The target is a bacterial plasmid stabilization protein.

Target sequence: MKWTIRLSKEAEKQFEKLPRDRKLNISEAIDGMKEDPFRGNVCQLKEKEWQGRFRKVIGRYRIIFIPYHNDRIIEISGILVRDEKNVLQKIKTILCLC

Starting nanobody, numbered sequentially along the chain: QVQLVETGGGLVQPGGSLKLSCAASGSDFFLMTIGWYRQAPGKQRELVATMNMRGKIKSEDSVKGRFTISRDNAKNTVYLQMNSLKPEDTAVYYCNAKSTILPDHNYWGQGTQVTVSS

Co-folded model of the target and the binder:
């Protein structure tokens, strides 16, 4: 069953700033989400401010998205580089995050 | 914004060959699914061949083995090599470039006429 992909304005800007080779990899990943957005390294974010959002890992990048199941729409709200400063022990309260 | 300009059409005898070119202006050509469509008089526009950003090709059965799509991302150009041309290949051929992730990025050229006639 196919999903419709939409990028938020912020995600669009983040995509446009990617290096050329990363644009290709991220584009292929987003295209694959039309078939199955939950395939691969995907987890639901558990913190209150992220309710309803998922994170898909592509190398050093994270695609943050919101599935709207009734409409079969995936809204990509962010394309972010992993920040290793989320570090160490912050972090017991975050164990429920993927 | 992408603009597409086709060249290389013309009149050719059955069994002949033509190579169509489509020059793209604009950024991010390498991310697009590119393709060729054709429309004969009085008929609907139909797919001829496409190539996605990974180079995967889809072609209509009637042209397999005779037509070859290729792309040169350095020149922002897509090609259609047409061999063993038949009268039923007569049509206006259109270049298309479509983004899979930016929904308003779907561009068409103005077309080039190919006529296969004795």
């Amino acid at each position: 069953m196919k999903w419709t992909i939409r990028l938020s304005k912020e995600a669009e800007k983040q995509f446009e700033k990617l290096p050329r080779d990363r644009k290709l990899n991220i584009s292929e990943a987003i295209d694959g989400m039309k078939e199955d957005p939950f395939r691969g390294n995907v987890c639901q974010l558990k913190e209150k401010e992220w309710q309803g959002r998922f994170r898909k890992v592509i190398g050093r990048y994270r695609i943050i998205f919101i599935p709207y199941h009734n409409d079969r729409i995936i809204e990509i709200s962010g394309i972010l580089v992993r920040d290793e400063k989320n570090v160490l022990q912050k972090i017991k309260t975050i164990l429920c995050l993927c | 914004q992408v603009q597409l300009v086709e060249t290389g059409g013309g009149l050719v005898q059955p069994g002949g060959s033509l190579k169509l070119s489509c020059a793209a202006s604009g950024s991010d050509f390498f991310l697009m699914t590119i393709g060729w469509y054709r429309q004969a008089p009085g008929k609907q526009r139909e797919l001829v061949a496409t190539m996605n950003m990974r180079g995967k090709i889809k072609s209509e059965d009637s042209v397999k083995g005779r037509f070859t799509i290729s792309r040169d991302n350095a020149k922002n150009t897509v090609y259609l090599q047409m061999n063993s041309l038949k009268p039923e290949d007569t049509a206006v051929y259109y270049c298309n470039a479509k983004s899979t992730i930016l929904p308003d990025h779907n561009y068409w050229g103005q077309g080039t006429q190919v006529t296969v006639s004795s």

All structures and outcomes described here are computed predictions, and none has been measured.

## Variant 1: M53F

The swap M53F replaces binder Met53 in CDR2, which rests against target Leu24, Ser27 and Glu28. The variant ranks better than the starting design and becomes the baseline. Phe53 keeps these partners and also reaches target Asp31, while binder Arg54 gains a hydrogen bond to the backbone of target Glu28. The broad, rigid ring probably covers this helical surface more fully than flexible methionine.

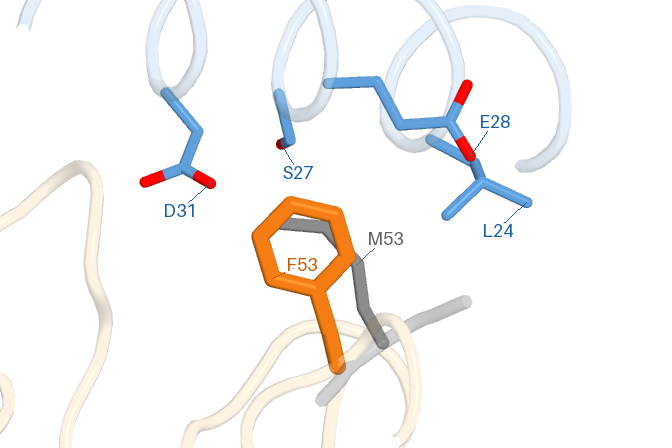
M53F beside target Leu24, Ser27, Glu28 and Asp31, with the old side chain gray, the new one orange and target residues blue. In every panel, a dashed line is a polar contact in that particular model; the discussion ignores those that don't recur across predictions.

## Variant 2: R54M, I101M, L102H

R54M replaces an arginine that contacts target Glu28 and forms a salt bridge with Asp31. In CDR3, I101M alters a residue touching target Leu7, Phe15, Ser27 and Ile30, and L102H one touching Glu12 and Phe15. The variant ranks far worse than the baseline and has no reliable modelled pose. Losing the salt bridge while reshaping two hydrophobic contacts may be responsible, but the effects cannot be separated.

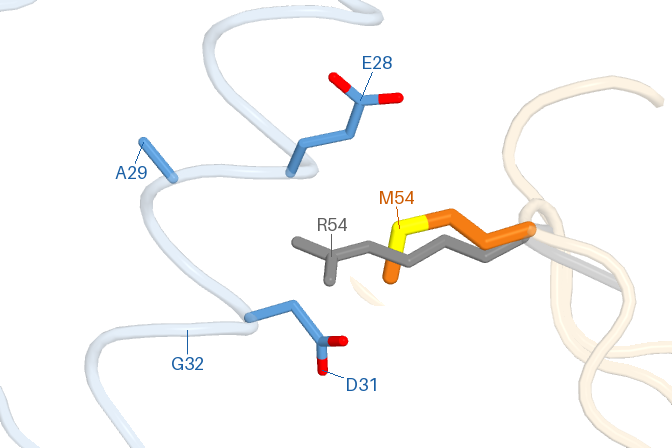
R54M laid onto the earlier design's pose, near target Glu28, Ala29, Asp31 and Gly32.

## Variant 3: D28W, F53N, L102V

D28W replaces the CDR1 aspartate that pairs with target Lys23. F53N removes the ring lying along target Leu24, Ser27, Glu28 and Asp31, and L102V shortens the leucine beside target Glu12 and Phe15. The combination is predicted to be severely damaging. The binder cannot be placed with confidence, plausibly because a charge pair and nonpolar surface are given up together.

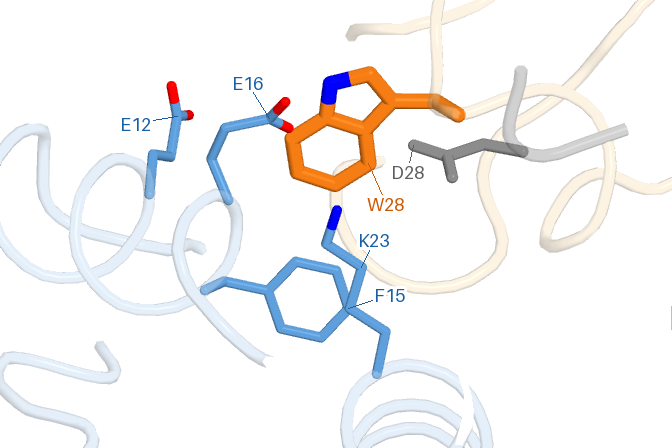
D28W with target Glu12, Phe15, Glu16 and Lys23.

## Variant 4: F30Q, R54H

F30Q changes a CDR1 ring that lies against target Arg20 and Leu24, while R54H changes the partner of target Glu28 and Asp31. This variant is a much poorer predicted binder, and no dependable pose emerges. Glutamine lacks the ring's nonpolar face, and histidine is shorter than arginine and mostly uncharged, so either swap could contribute.

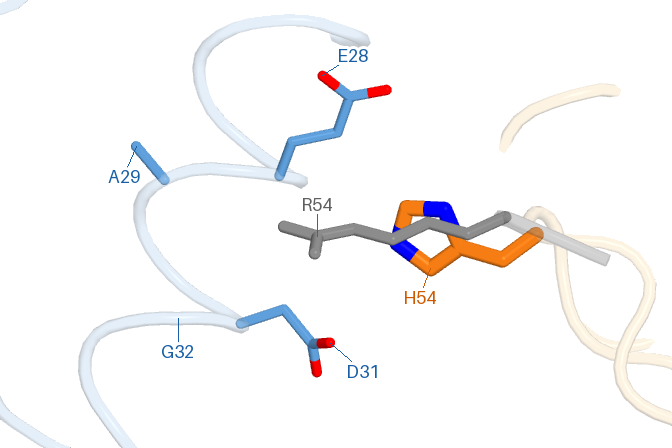
R54H near target Glu28, Ala29, Asp31 and Gly32.

## Variant 5: L31E, F53Y

L31E puts an acid in place of the CDR1 leucine that sits among target Phe15, Lys23 and Leu24. F53Y adds a hydroxyl to the ring over target Leu24, Ser27, Glu28 and Asp31. The result is far inferior by the score. Its pose is uncertain, but burying a charge beside nonpolar side chains is a likely cost. Tyrosine's own effect is unknown.

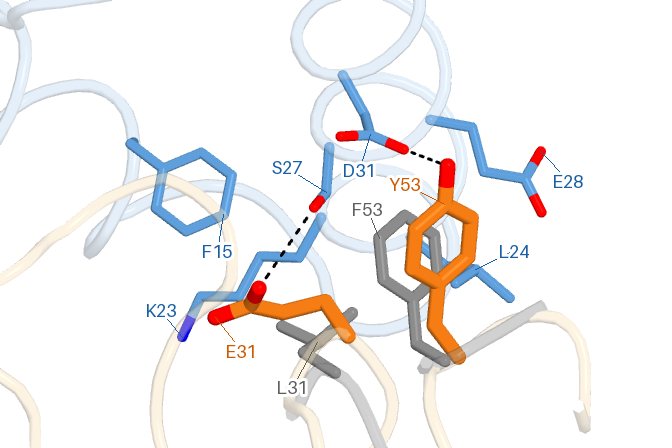
F53Y and L31E with target Phe15, Lys23, Leu24, Ser27, Glu28 and Asp31.

## Variant 6: F53W, L102P

F53W enlarges the ring facing the target helix between Leu24 and Asp31, and L102P replaces the leucine contacting target Glu12 and Phe15. A much weaker binder is expected. No trustworthy pose is available to show why. Tryptophan may be too bulky, or proline may constrain CDR3 into an unsuitable shape.

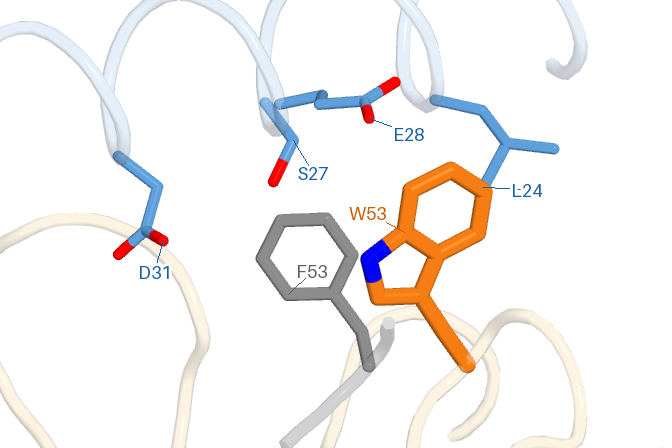
F53W alongside target Leu24, Ser27, Glu28 and Asp31.

## Variant 7: T100L, I101P, L102Y

T100L, I101P and L102Y rewrite consecutive CDR3 positions. Binder Thr100 only grazes target Asp31 and Lys34, whereas binder Ile101 and Leu102 together cover target Leu7, Glu12, Phe15, Ser27 and Ile30. The variant ranks worse, and its placement on the target is unresolved. Proline may distort the loop while removing isoleucine's hydrophobic bulk, although the other swaps could also matter.

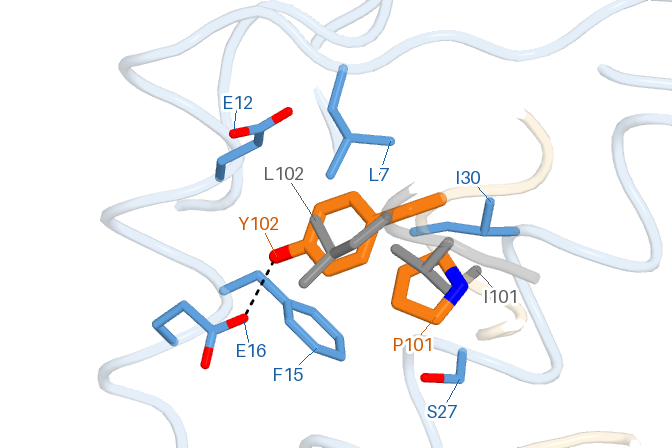
L102Y and I101P among target Leu7, Glu12, Phe15, Glu16, Ser27 and Ile30.

## Variant 8: L31I, F53M, H105R

L31I reshapes the leucine against target Phe15, Lys23 and Leu24, and F53M restores methionine at the contact with target Leu24, Ser27, Glu28 and Asp31. H105R replaces a CDR3 histidine that scarcely reaches target Glu16. The set is predicted to be tolerated, ranking about level with the baseline, which is kept.

Binder Arg105 forms a salt bridge with target Glu16. However, binder Ile31 trades target Lys23 for Ser27, binder Met53 lacks the contact with target Leu24, and binder Ile101 loses target Phe15. The new charge pair may offset poorer packing.

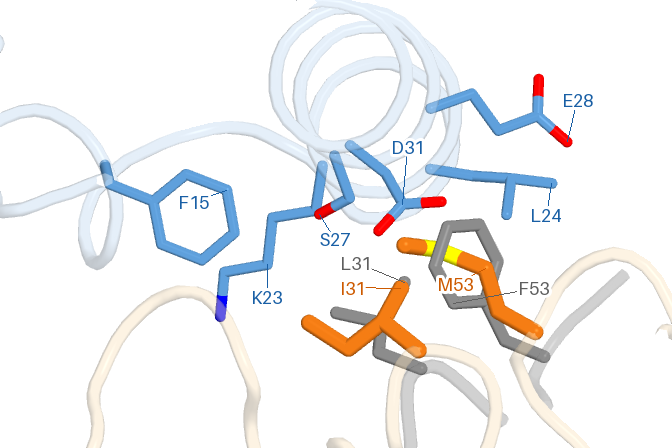
F53M and L31I with target Phe15, Lys23, Leu24, Ser27, Glu28 and Asp31.

## Variant 9: F53R, I101L

F53R introduces a positive charge where the ring meets target Leu24, Ser27, Glu28 and Asp31. I101L moves the branch point of the side chain touching target Leu7, Phe15, Ser27 and Ile30. The ranking is essentially unchanged, and neither swap is retained.

Binder Arg53 keeps target Ser27 and forms a salt bridge with Asp31, while binder Leu101 keeps every partner except target Leu7. Binder Arg54 loses its hold on target Glu28, but binder His105 gains a hydrogen bond to target Glu16 and binder Asp28 settles against target Lys23. Gains and losses appear to balance.

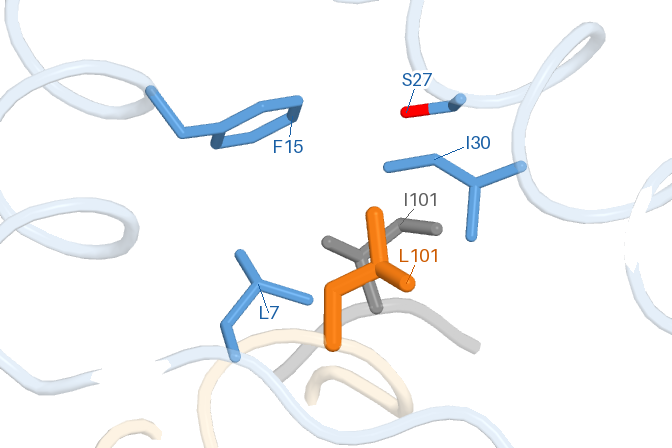
I101L among target Leu7, Phe15, Ser27 and Ile30.

## Variant 10: S99H, H105R

S99H enlarges a CDR3 serine with no persistent target contact, and H105R again replaces the histidine at the edge of target Glu16. The pair is predicted to be advantageous, and both swaps join M53F in the baseline.

Binder His99 now meets target Phe15, and binder Arg105 forms a salt bridge with target Glu16. Binder Thr100 gains a backbone hydrogen bond to target Lys34, while binder Leu102 shifts from target Phe15 to Leu7. Arginine's reach and charge probably suit the glutamate, although this comparison cannot divide the credit between the swaps.

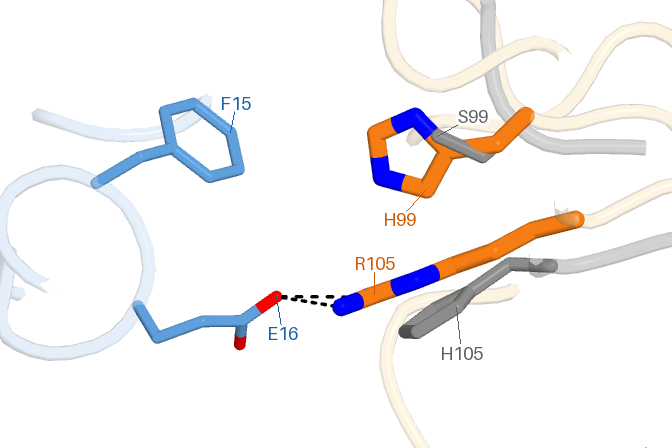
H105R and S99H beside target Phe15 and Glu16.

## Variant 11: F30S, L31V

F30S and L31V shrink adjacent CDR1 residues. The phenylalanine contacts target Arg20 and Leu24, and the leucine contacts target Phe15, Lys23 and Leu24. This variant is expected to be a weaker binder than the baseline. Ser30 only brushes the ring's former partners, and Val31 no longer reaches target Phe15. The shorter side chains probably leave this patch underfilled.

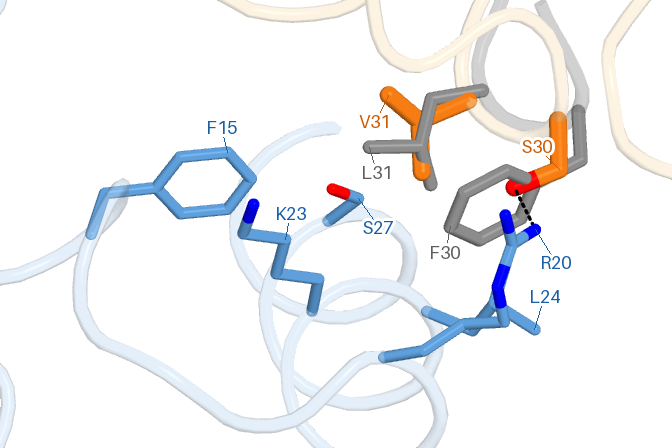
L31V and F30S with target Phe15, Arg20, Lys23, Leu24 and Ser27.

## Variant 12: L31T, P103A

L31T places a small polar residue where leucine meets target Phe15, Lys23 and Leu24. P103A replaces a CDR3 proline that makes no lasting target contact. By the score, the variant is far inferior.

Binder Thr31 retains only target Lys23, which binder Phe30 now also touches. Binder Phe53 loses target Leu24, and binder Asp104 approaches the similarly charged target Glu12. Lost hydrophobic packing is a likely cause, and removing proline may also loosen the loop.

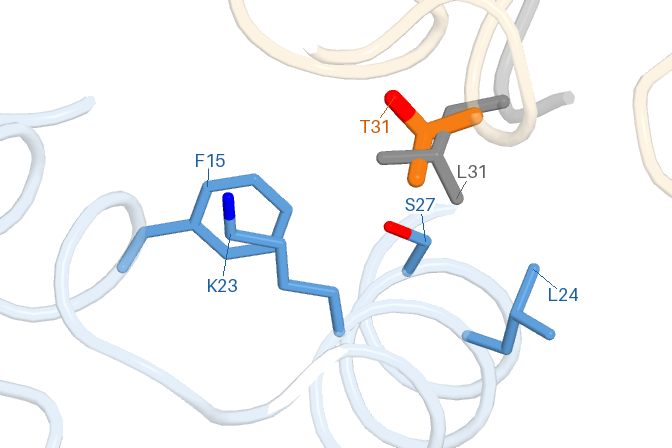
L31T near target Phe15, Lys23, Leu24 and Ser27.

## Variant 13: R105I

The single swap R105I replaces the arginine paired with target Glu16. It yields a much poorer predicted binder. Ile105 has no stable target contact, and binder Leu102 loses target Leu7. Binder Asp28 is no longer close to the like charge of target Glu16, but any relief is evidently insufficient. The result suggests that the salt bridge from position 105 is an important part of this interface.

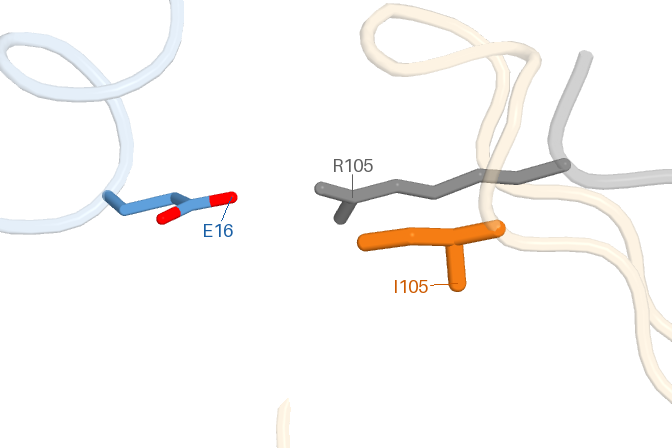
R105I beside target Glu16.

## Variant 14: S27N, F30Y, I34L

F30Y adds a hydroxyl to the ring against target Arg20 and Leu24. S27N and I34L alter binder CDR1 residues that do not consistently touch the target. The variant is superior by the score, and all three swaps enter the baseline.

Binder Tyr30 preserves the ring's contacts and adds a hydrogen bond to the backbone of target Arg20. This is the most visible explanation, though binder Asn27 and Leu34, still without steady contacts, could help by shaping the loop.

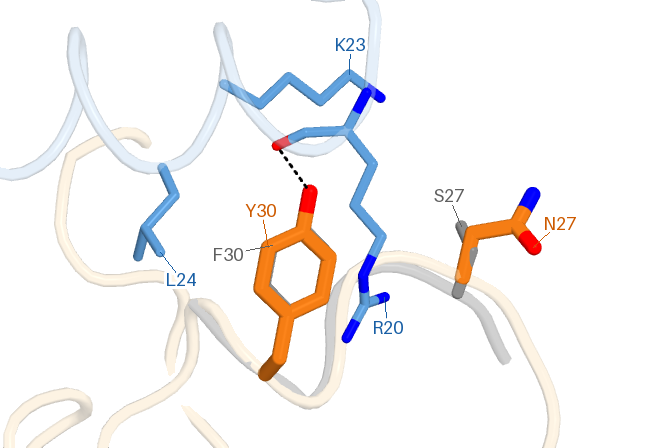
F30Y and S27N with target Arg20, Lys23 and Leu24.

## Variant 15: H99L

H99L exchanges the histidine resting on target Phe15 for an aliphatic side chain. The variant ranks worse. Leu99 makes no sustained contact with the target despite being more hydrophobic, which suggests that histidine's flat ring fits this spot better than a branched chain.

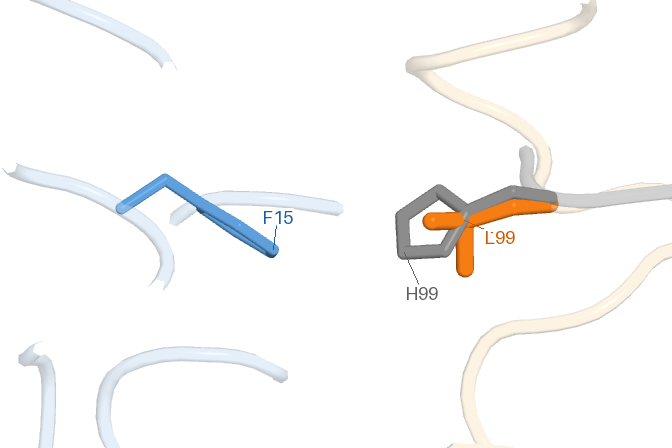
H99L beside target Phe15.

## Variant 16: F53K

F53K substitutes lysine for the ring covering target Leu24, Ser27, Glu28 and Asp31. The swap is predicted to be strongly damaging.

Binder Lys53 still touches target Leu24, Ser27 and Glu28, adding a hydrogen bond to Ser27 and a salt bridge with Asp31. Binder Thr100 exchanges packing against target Asp31 for a hydrogen bond, and binder Leu102 moves from target Leu7 to Phe15. These contacts do not explain so large a drop. Positive charge alone is also an incomplete explanation, since arginine is tolerated here alongside I101L on an earlier baseline.

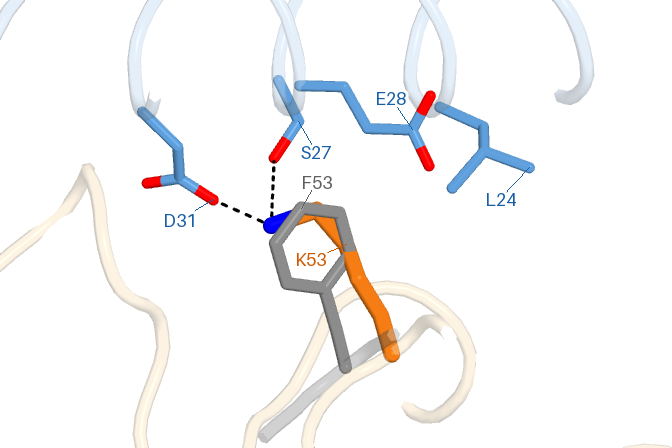
F53K alongside target Leu24, Ser27, Glu28 and Asp31.

## Variant 17: D28L

D28L removes a binder acid that forms a salt bridge with target Lys23 but also lies near the negative charge of target Glu16. The variant is expected to bind much more weakly. Leu28 has no regular target partner, so the lost attraction to the lysine probably outweighs any repulsion removed.

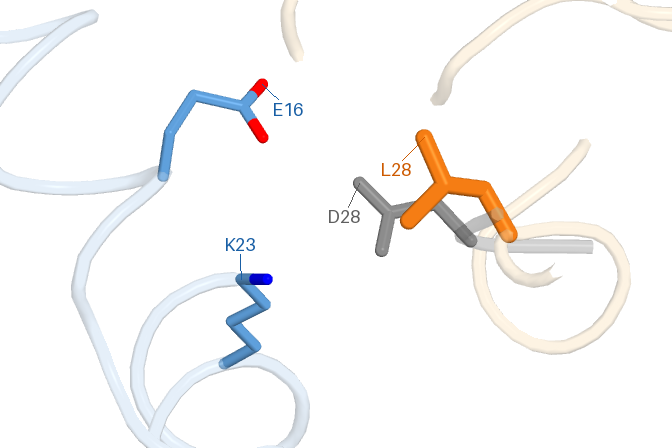
D28L with target Glu16 and Lys23.

## The final design and what the predictions favor

The best design is variant 14, which carries S27N, F30Y, I34L, M53F, S99H and H105R. It ranks far better than the starting nanobody, and its interface is predicted with moderate confidence.

Final sequence: QVQLVETGGGLVQPGGSLKLSCAASGNDFYLMTLGWYRQAPGKQRELVATMNFRGKIKSEDSVKGRFTISRDNAKNTVYLQMNSLKPEDTAVYYCNAKHTILPDRNYWGQGTQVTVSS

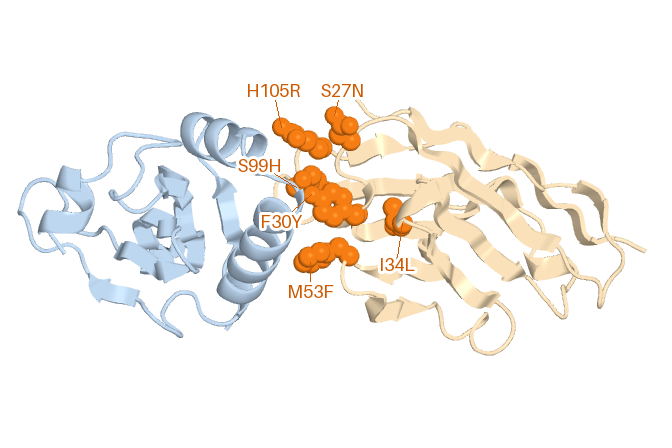
The whole final complex, with the target pale blue, the binder pale orange and side chains that differ from the start as orange spheres.

The predictions favor a binder that covers the target's helical face with well-fitted nonpolar side chains and rings. Binder Leu31 spans target Phe15, Lys23 and Leu24, and binder Ile101 covers target Phe15, Ser27 and Ile30. Binder Leu102 meets target Leu7 and Glu12. Among the rings, the preferred residues are histidine at 99 against target Phe15, phenylalanine at 53 along the helix from target Leu24 to Asp31, and probably tyrosine at 30 against target Arg20 and Leu24.

Around this core, the predictions favor complementary charges: aspartate at binder position 28 for target Lys23, and arginine at 105 for target Glu16. Replacing either with an aliphatic residue carries a large predicted penalty. Single swaps also argue against lysine at 53, despite its extra polar contacts, and leucine at 99. Combined swaps argue, less conclusively, against small or polar nonaromatic residues at 30 and 31, proline at 101 or 102, and replacing binder Arg54.